The target was the small subunit of exodeoxyribonuclease 7 from Acidaminococcaceae, part of a bacterial enzyme that degrades single-stranded DNA. The binder was a nanobody, a single antibody domain that reads its target mainly through three loops, CDR1 to CDR3. Residues are numbered sequentially along each chain.

Target sequence: MKNIKFEEALALLEENVKKLESGTLPLEESLDVFKEGVELSKVCFTKLNSVKQEVQKIVPQNDGEFVLTSFGVED

Starting nanobody sequence: QVQLVESGGGLVQAGGSLRLSCAASGSLSNILGMGWYRQAPGKQRELVAAIYDGGQTNYADSVKGRFTISRDNAKNTVYLQMNSLKPGDTAVYYCNLILSDGGLLSDYWGQGTQVTVSS

Modelled complex:
């Protein structure tokens, strides 16, 4: 997913939010759409952080917790 | 296994038109989007156009009004109609596919097709 542009990730995230807000999806399908949204949100934040340079100290996490650290949220 | 087959590139004079096609085949999960990126020599790859499973489209500002993306869901094929071509549109055009399998996202890319617009 690193080769996907921010504007694509954002557009897909907007569509996923609309699907969930419709209230029409079966539970299992809603869970898949939610997982997609989490992944797309991570892509969006990674692209934004790349633009903001290294002024923030970001602690890389193999399990994805870096997003919370990037926004100043402690574990 | 996923395969993308691109066609329709070539040499065209400025003001002319080309139509690119990209057919997806293989083990296709849920297709979230199909589209086209391009890369000119010495430049970064940029999004040209995309169409998403909800029908929303996304175009680069430089191609709005000239390029139209469409898809045939029965054939899992995306098309890019490129009109009023300019020398600045010269690039390798890459087909792109975004799949979801159980909520896990994967992106796939074609080999690229050359589009050359002569003045």
């Amino acid at each position: 997913m690193k080769n996907i542009k921010f504007e694509e990730a954002l557009a897909l995230l907007e569509e996923n939010v609309k699907k969930l807000e419709s209230g029409t999806l079966p539970l299992e399908e809603s869970l898949d759409v939610f997982k997609e949204g989490v992944e797309l949100s991570k892509v969006c934040f990674t692209k934004l952080n790349s633009v903001k340079q290294e002024v923030q100290k970001i602690v890389p996490q193999n399990d994805g917790e870096f997003v919370l650290t990037s926004f100043g949220v402690e574990d | 296994q996923v395969q993308l087959v691109e066609s329709g590139g070539g040499l065209v004079q400025a003001g002319g038109s080309l139509r690119l096609s990209c057919a997806a085949s293989g083990s296709l999960s849920n297709i979230l989007g199909m589209g086209w990126y391009r890369q000119a020599p010495g430049k970064q790859r940029e999004l040209v156009a995309a169409i998403y499973d909800g029908g929303q489209t996304n175009y680069a500002d430089s191609v709005k009004g000239r390029f139209t993306i469409s898809r045939d869901n029965a054939k899992n094929t995306v098309y890019l109609q490129m009109n009023s071509l300019k020398p600045g549109d010269t690039a390798v055009y890459y087909c792109n596919l975004i799949l979801s399998d159980g909520g896990l996202l994967s992106d796939y890319w074609g080999q690229g097709t050359q589009v050359t617009v002569s003045s």

The starting design sat against helical segments of the target rich in glutamate and lysine, and against the loop at its N-terminus. In CDR3, L105 lay against the target's M1, E36, E39 and L40, while I98 met I4 and L12. S100 hydrogen-bonded to E36, and D107 to the backbone of M1. In CDR2, Y52 covered E8, A11, L12 and E15, and D53 paired with K19, though close to the like-charged E15. L32 in CDR1 rested on E36. The framework contributed too: Y37 hydrogen-bonded to E8 and to the backbone of K5, R45 reached K5 through its own backbone, L47 touched E7 and E8, and W109 touched N3.

Both the structures and the outcomes described here were computed, and no experiment has checked them. Each mutant was compared with the best design up to that point, called the reference, which at first was the starting design.

## D53S + G103T

Two loops changed at once. In CDR2, D53 formed a salt bridge with the target's K19 but lay near the acidic E15; in CDR3, G103 only skimmed D32, K35, E36 and E39. The double mutant was predicted to bind more weakly, and the reference stayed as it was. No reliable placement was available for either new side chain. Serine cannot replace aspartate's charge opposite K19, which may have contributed, but the share of each replacement is unknown.

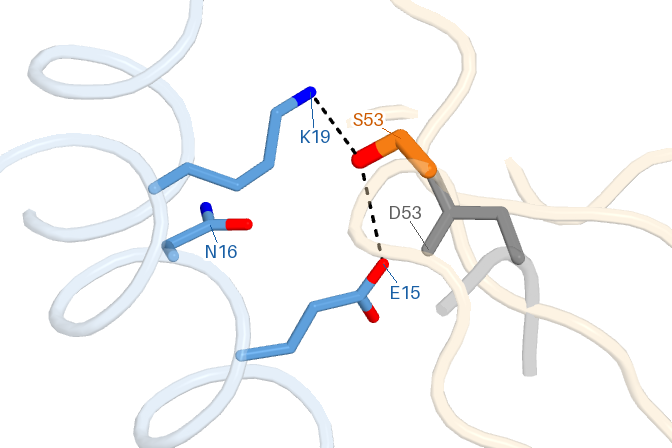
D53S near the target's E15, N16 and K19, with the old side chain in gray, the new one in orange and the target's residues in blue. Throughout, dashed lines are the polar contacts of just the one model drawn; the text goes by what most predictions agree on, which may be fewer bonds.

## L105V

L105, in CDR3, lay against the target's M1, E36, E39 and L40. Valine is also nonpolar, but smaller. Predicted affinity was lower, and leucine was retained. The new contacts could not be read with confidence; a likely reason is that the shorter side chain filled less of the space between these residues.

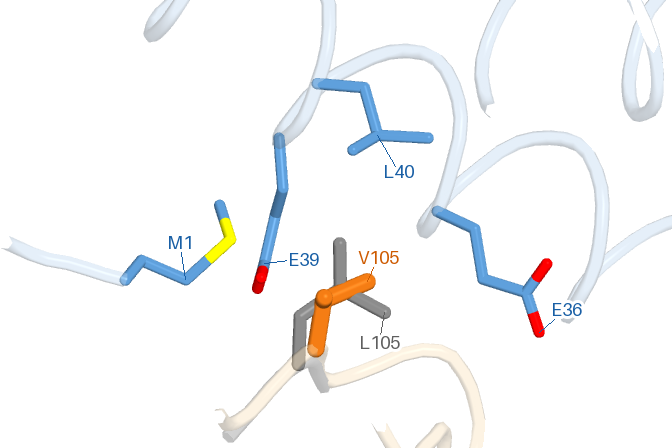
L105V beside the target's M1, E36, E39 and L40.

## I98T

I98, another CDR3 residue, made nonpolar contact with the target's I4 and L12. Threonine has a similar branched shape but carries a hydroxyl group. This mutant ranked worse by prediction, so the reference again went unchanged. Its contacts were not resolved reliably, but a more polar side chain is probably less at home beside isoleucine and leucine.

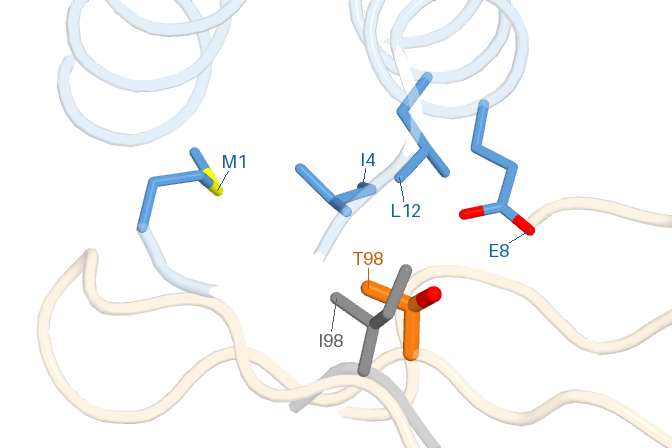
I98T beside the target's M1, I4, E8 and L12.

## Q56R + L104H

Q56, in CDR2, came only lightly near A11 and E15 of the target, and L104, in CDR3, had no steady partner there. The pair of replacements was predicted to be beneficial, and both were carried forward into a new reference. R56 now formed salt bridges with E14 and E15 and lay against A11, despite the nearby like charge of K18. H104 hydrogen-bonded to E39. The backbones of G103 and L105 also gained hydrogen bonds, to E36 and E39. A positive charge among glutamates plausibly helped, though the two replacements were not separated.

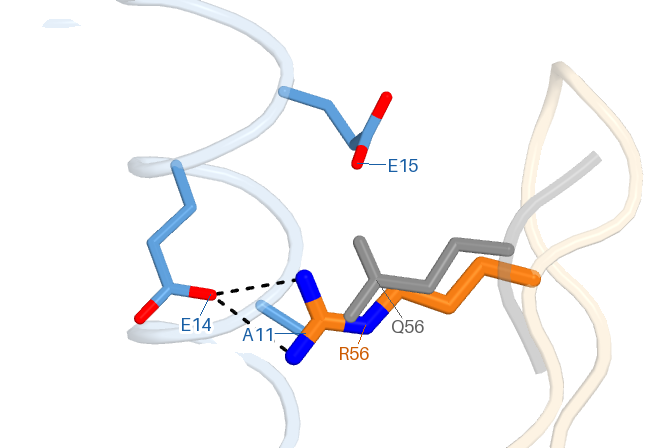
Q56R beside the target's A11, E14 and E15.

## G102R + L105D

Both replacements fell in CDR3. G102 lay loosely near the target's D32 and K35, while L105 touched M1, E36, E39 and L40 and hydrogen-bonded to E39 through its backbone. The double mutant was predicted to bind much more weakly, and neither replacement was kept. No dependable contacts were modelled. Aspartate would set a negative charge near E36 and E39 in place of a nonpolar side chain, a probable cost, but the effect of R102 cannot be told apart from it.

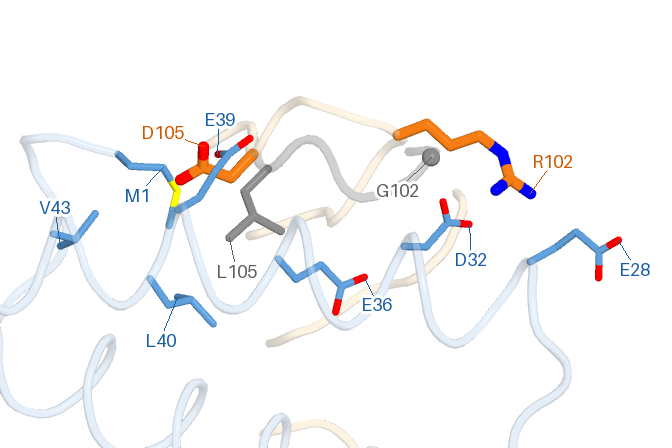
L105D and G102R laid onto the earlier design's pose, with the target's M1, E28, D32, E36, E39, L40 and V43.

## S100D

S100, in CDR3, both touched and hydrogen-bonded to the target's E36. Aspartate is somewhat larger and negatively charged. The predicted loss was large, and serine stayed in the reference. The model did not settle on a trustworthy arrangement for D100. Repulsion between the new acid and E36 is one likely cause, perhaps added to a lack of room.

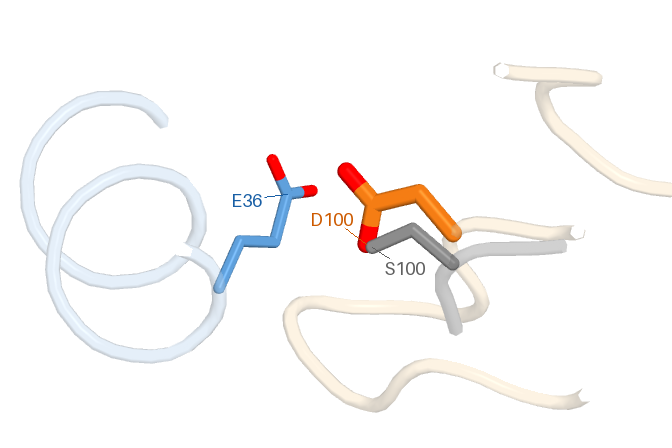
S100D laid onto the earlier design's pose, beside the target's E36.

## S100K

The same serine, still hydrogen-bonded to the target's E36, was next exchanged for lysine, whose positive charge is opposite to that of E36. This mutant too ranked far worse by prediction, and S100 remained. Its contacts could not be assigned with confidence. Since a favorable charge did not rescue the position, the size of the side chain may matter more here than its charge.

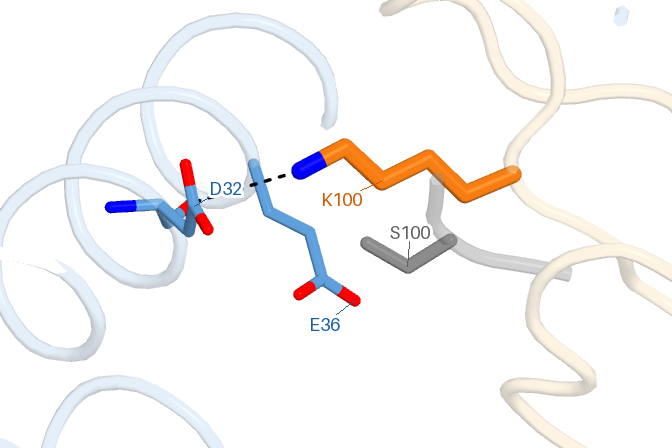
S100K beside the target's D32 and E36.

## L32K

In the reference, L32 of CDR1 made only slight contact with the target's L12, K19 and E36. Lysine brought a longer, positively charged side chain. Predicted affinity was higher, and K32 was carried forward. It formed a salt bridge with E36 and a hydrogen bond to N16, while sitting near the like-charged K19. The gain probably reflects a better match to E36 and N16 than a nonpolar leucine could offer.

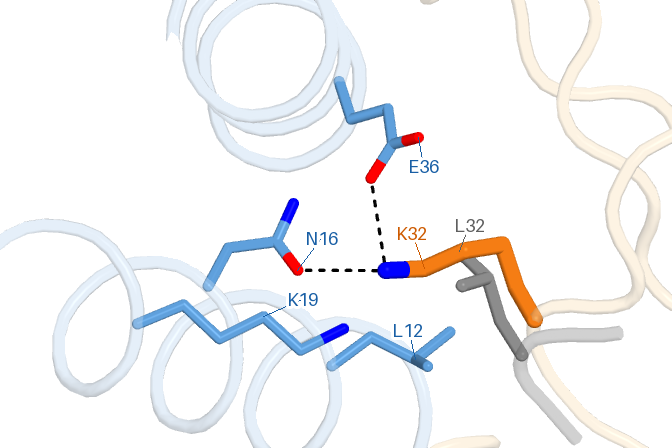
L32K beside the target's L12, N16, K19 and E36.

## K32L + H104P

This mutant returned position 32 to leucine and placed proline at 104. K32 had its salt bridge with the target's E36 and its hydrogen bond to N16; H104 touched and hydrogen-bonded to E39. The combination was predicted to be strongly deleterious, so lysine and histidine both stayed. No firm contacts emerged for the new residues. Leucine and proline side chains cannot make the lost polar interactions, a likely part of the cost, though its division between the two positions is uncertain.

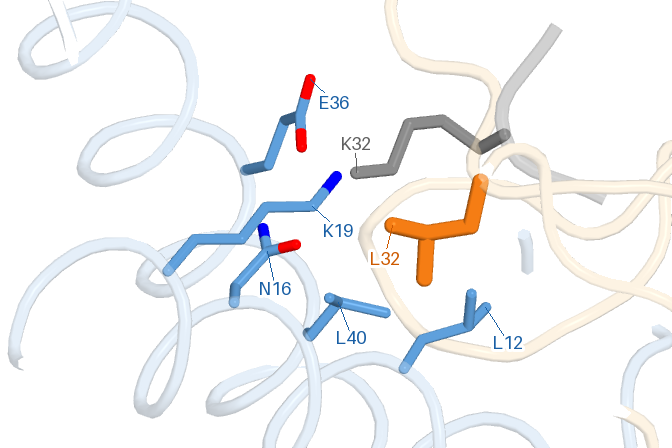
K32L laid onto the earlier design's pose, with the target's L12, N16, K19, E36 and L40.

## D107M

D107, near the end of CDR3, hydrogen-bonded to the backbone of the target's M1 and touched M1 and I4. Methionine is uncharged and more hydrophobic. The replacement was predicted to be neutral, and aspartate remained in the reference. M107 still lay against M1 and I4 but made no hydrogen bond, and W109 lost its contact with N3. Nonpolar contact may have offset the missing polar one.

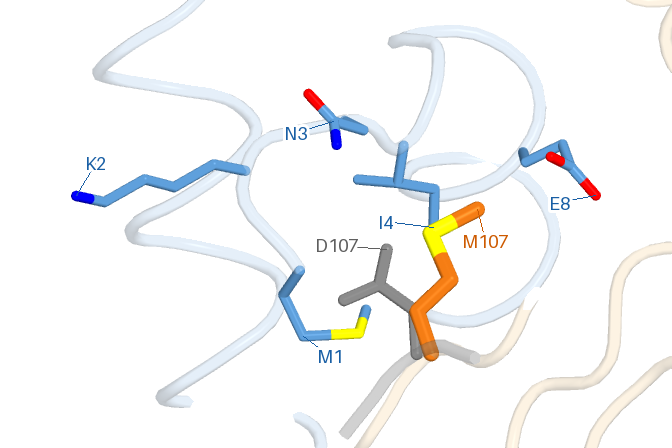
D107M beside the target's M1, K2, N3, I4 and E8.

## D107E

Here the same D107, with its hydrogen bond to the backbone of the target's M1, gave way to glutamate: the same charge on a longer side chain. The mutant was predicted to bind more tightly, and E107 joined the reference. Its side chain hydrogen-bonded to the backbone of M1, K2 and N3, and it touched M1, N3 and I4. The extra length probably let the acid reach more of the N-terminal loop.

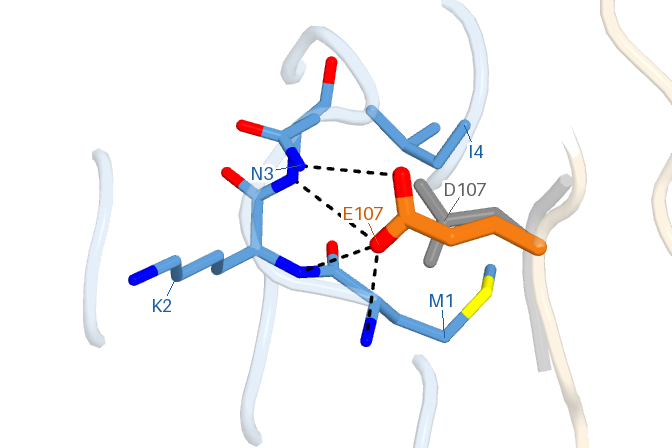
D107E beside the target's M1, K2, N3 and I4.

## G103L

G103, in CDR3, had no side chain to offer, but its backbone hydrogen-bonded with that of the target's E36. Leucine added a bulky nonpolar group. Predicted affinity was far lower, and glycine was kept. The modelled contacts of L103 were too uncertain to interpret. The likeliest reason is bulk, introduced where the two backbones came close together.

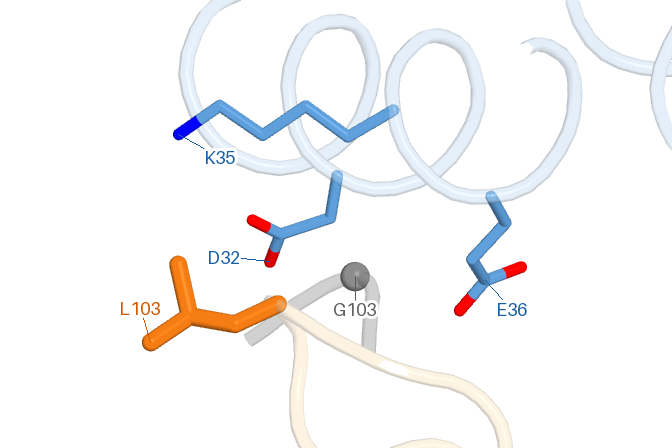
G103L beside the target's D32, K35 and E36.

## G54A

G54, in CDR2, came only slightly within reach of the target's E15. Alanine added a single methyl group. The prediction showed essentially no change, and the reference kept its glycine. A54 had the same faint contact with E15, which suits so small an alteration at the margin of the interface.

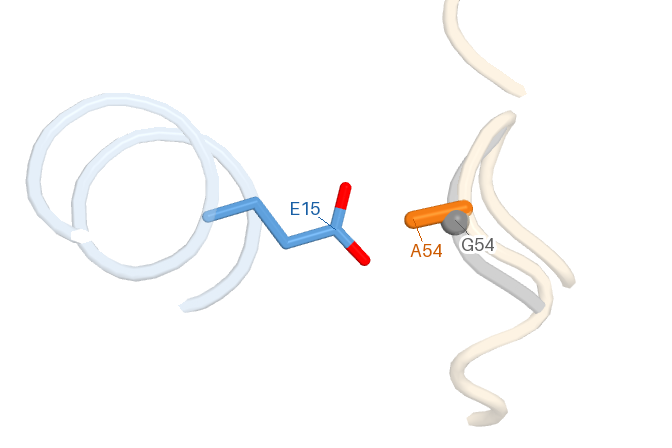
G54A beside the target's E15.

## N58D

N58, also in CDR2, lay lightly against the target's E7, E8 and A11. Aspartate is close to asparagine in size but negatively charged. This mutant ranked better by prediction, and D58 was carried forward. The contacts do not explain why: D58 stayed only loosely near A11, and an added acid in the neighborhood of E7 and E8 would not be expected to help on charge alone. Elsewhere, I98 shifted from I4 toward L12.

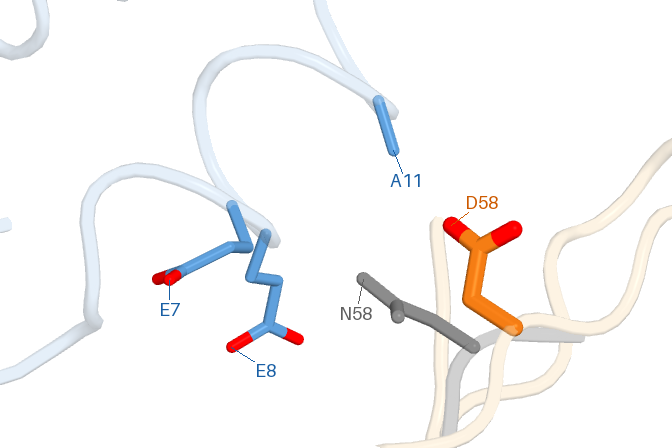
N58D beside the target's E7, E8 and A11.

## R56S + S106A

R56 held its salt bridges with the target's E14 and E15 and lay against A11, while S106, in CDR3, came only slightly near M1. Together the replacements were predicted to be deleterious, and the reference was unchanged. S56 kept a hydrogen bond to E15, and A106 stayed about where the serine had been, but H104 lost its hydrogen bond to E39. The missing positive charge at 56 may account for much of the loss, though the pair was not separated.

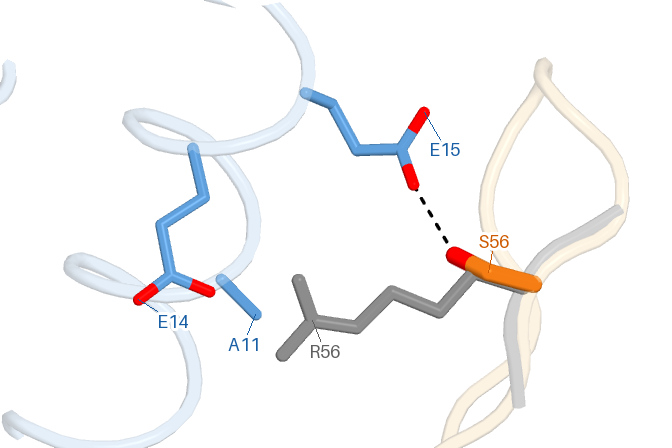
R56S beside the target's A11, E14 and E15.

## R56H + E107T

This mutant altered both ends of the interface. R56 paired with the target's E14 and E15, and E107 hydrogen-bonded to the backbone of M1, K2 and N3. Predicted binding was much weaker, and both original residues stayed. H56 was left with only a faint contact with E15, and T107 touched M1 alone. Losing polar interactions at both sites plausibly explains the drop, but not how much each contributed.

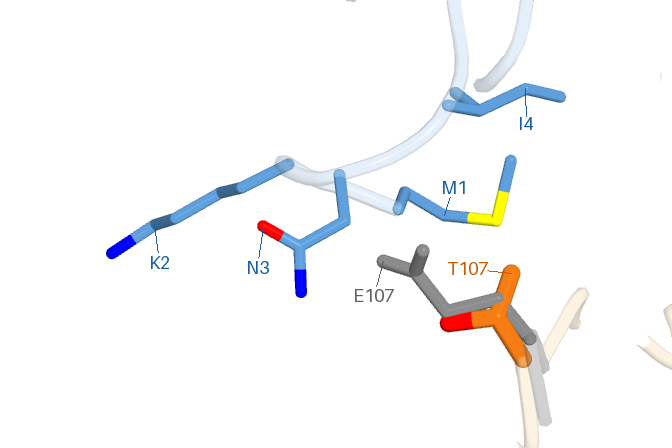
E107T beside the target's M1, K2, N3 and I4.

## E107Y

E107, with its hydrogen bonds to the N-terminal backbone of the target, was then replaced alone, by the large aromatic tyrosine. The mutant was predicted to bind more weakly, so glutamate remained. Y107 touched I4 but made none of the earlier hydrogen bonds, and L105 lost its contact with M1. Contact with I4 probably did not make up for the polar interactions that glutamate had supplied.

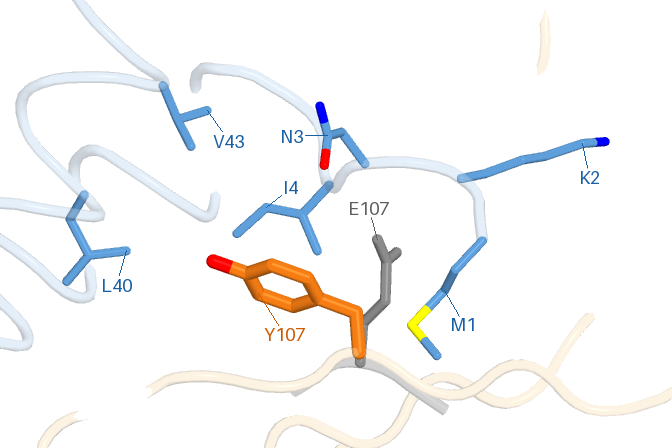
E107Y beside the target's M1, K2, N3, I4, L40 and V43.

## L99Q

L99 is in CDR3, yet it had no steady contact with the target. Glutamine made the position polar. Predicted affinity was about the same, and leucine was retained. Q99 found no lasting partner either, in keeping with a side chain that plays little direct part in the interface.

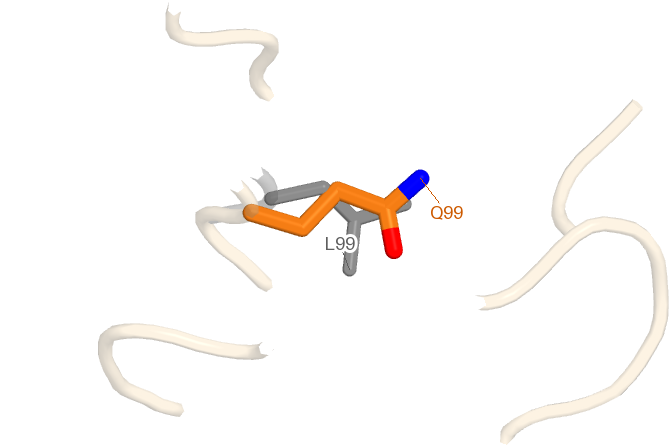
L99Q, with no target residue close enough to be drawn.

## The final design

The best design overall was the reference established with N58D. It differed from the starting nanobody by L32K, Q56R, N58D, L104H and D107E, and its predicted affinity was far higher.

Final nanobody sequence: QVQLVESGGGLVQAGGSLRLSCAASGSLSNIKGMGWYRQAPGKQRELVAAIYDGGRTDYADSVKGRFTISRDNAKNTVYLQMNSLKPGDTAVYYCNLILSDGGHLSEYWGQGTQVTVSS

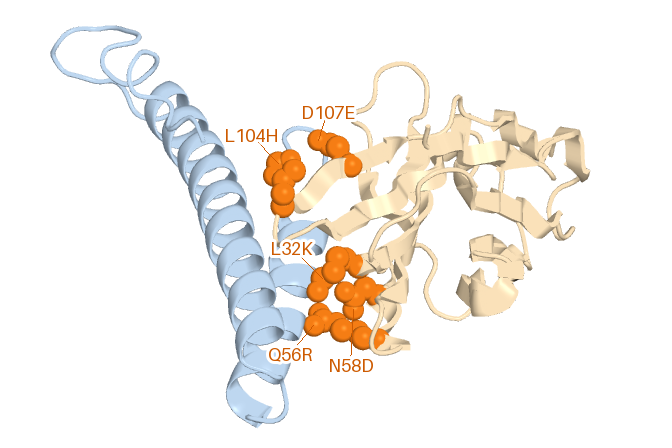
The whole final complex, with the target in pale blue, the binder in pale orange and the side chains that differ from the start as orange spheres.

## What this target wants from a binder

The predictions favor a nonpolar center in CDR3 with polar and charged contacts around it. At 105, leucine was preferred to the smaller valine, and the mutant carrying aspartate there fared much worse, though G102R came with it. At 98, isoleucine was preferred to threonine, in keeping with its nonpolar neighbors.

Around that center, the target's glutamates favor positive charge in the right places. Lysine at 32, facing E36 and N16, has the clearest support. Arginine at 56, near E14 and E15, appeared in the better design each time it was compared, but always with a second change. Histidine at 104, which can hydrogen-bond to E39, carries the same doubt. D53, opposite the target's K19, also seems worth keeping, though it was tested only alongside G103T.

The N-terminal loop favors a side chain that can hydrogen-bond to its backbone. At 107, glutamate was preferred to aspartate and to tyrosine; methionine merely matched aspartate, and threonine was tried only together with R56H.

Small residues are favored where CDR3 runs close to E36: serine at 100, where both aspartate and lysine were strongly disfavored, and glycine at 103, where leucine was. The predictions therefore advise against bulk at these two positions, even when its charge looks complementary. Positions 54 and 99 tolerated the one change tried at each. Aspartate at 58 was favored for reasons the contacts do not reveal, so it is better treated as an observation than as a rule.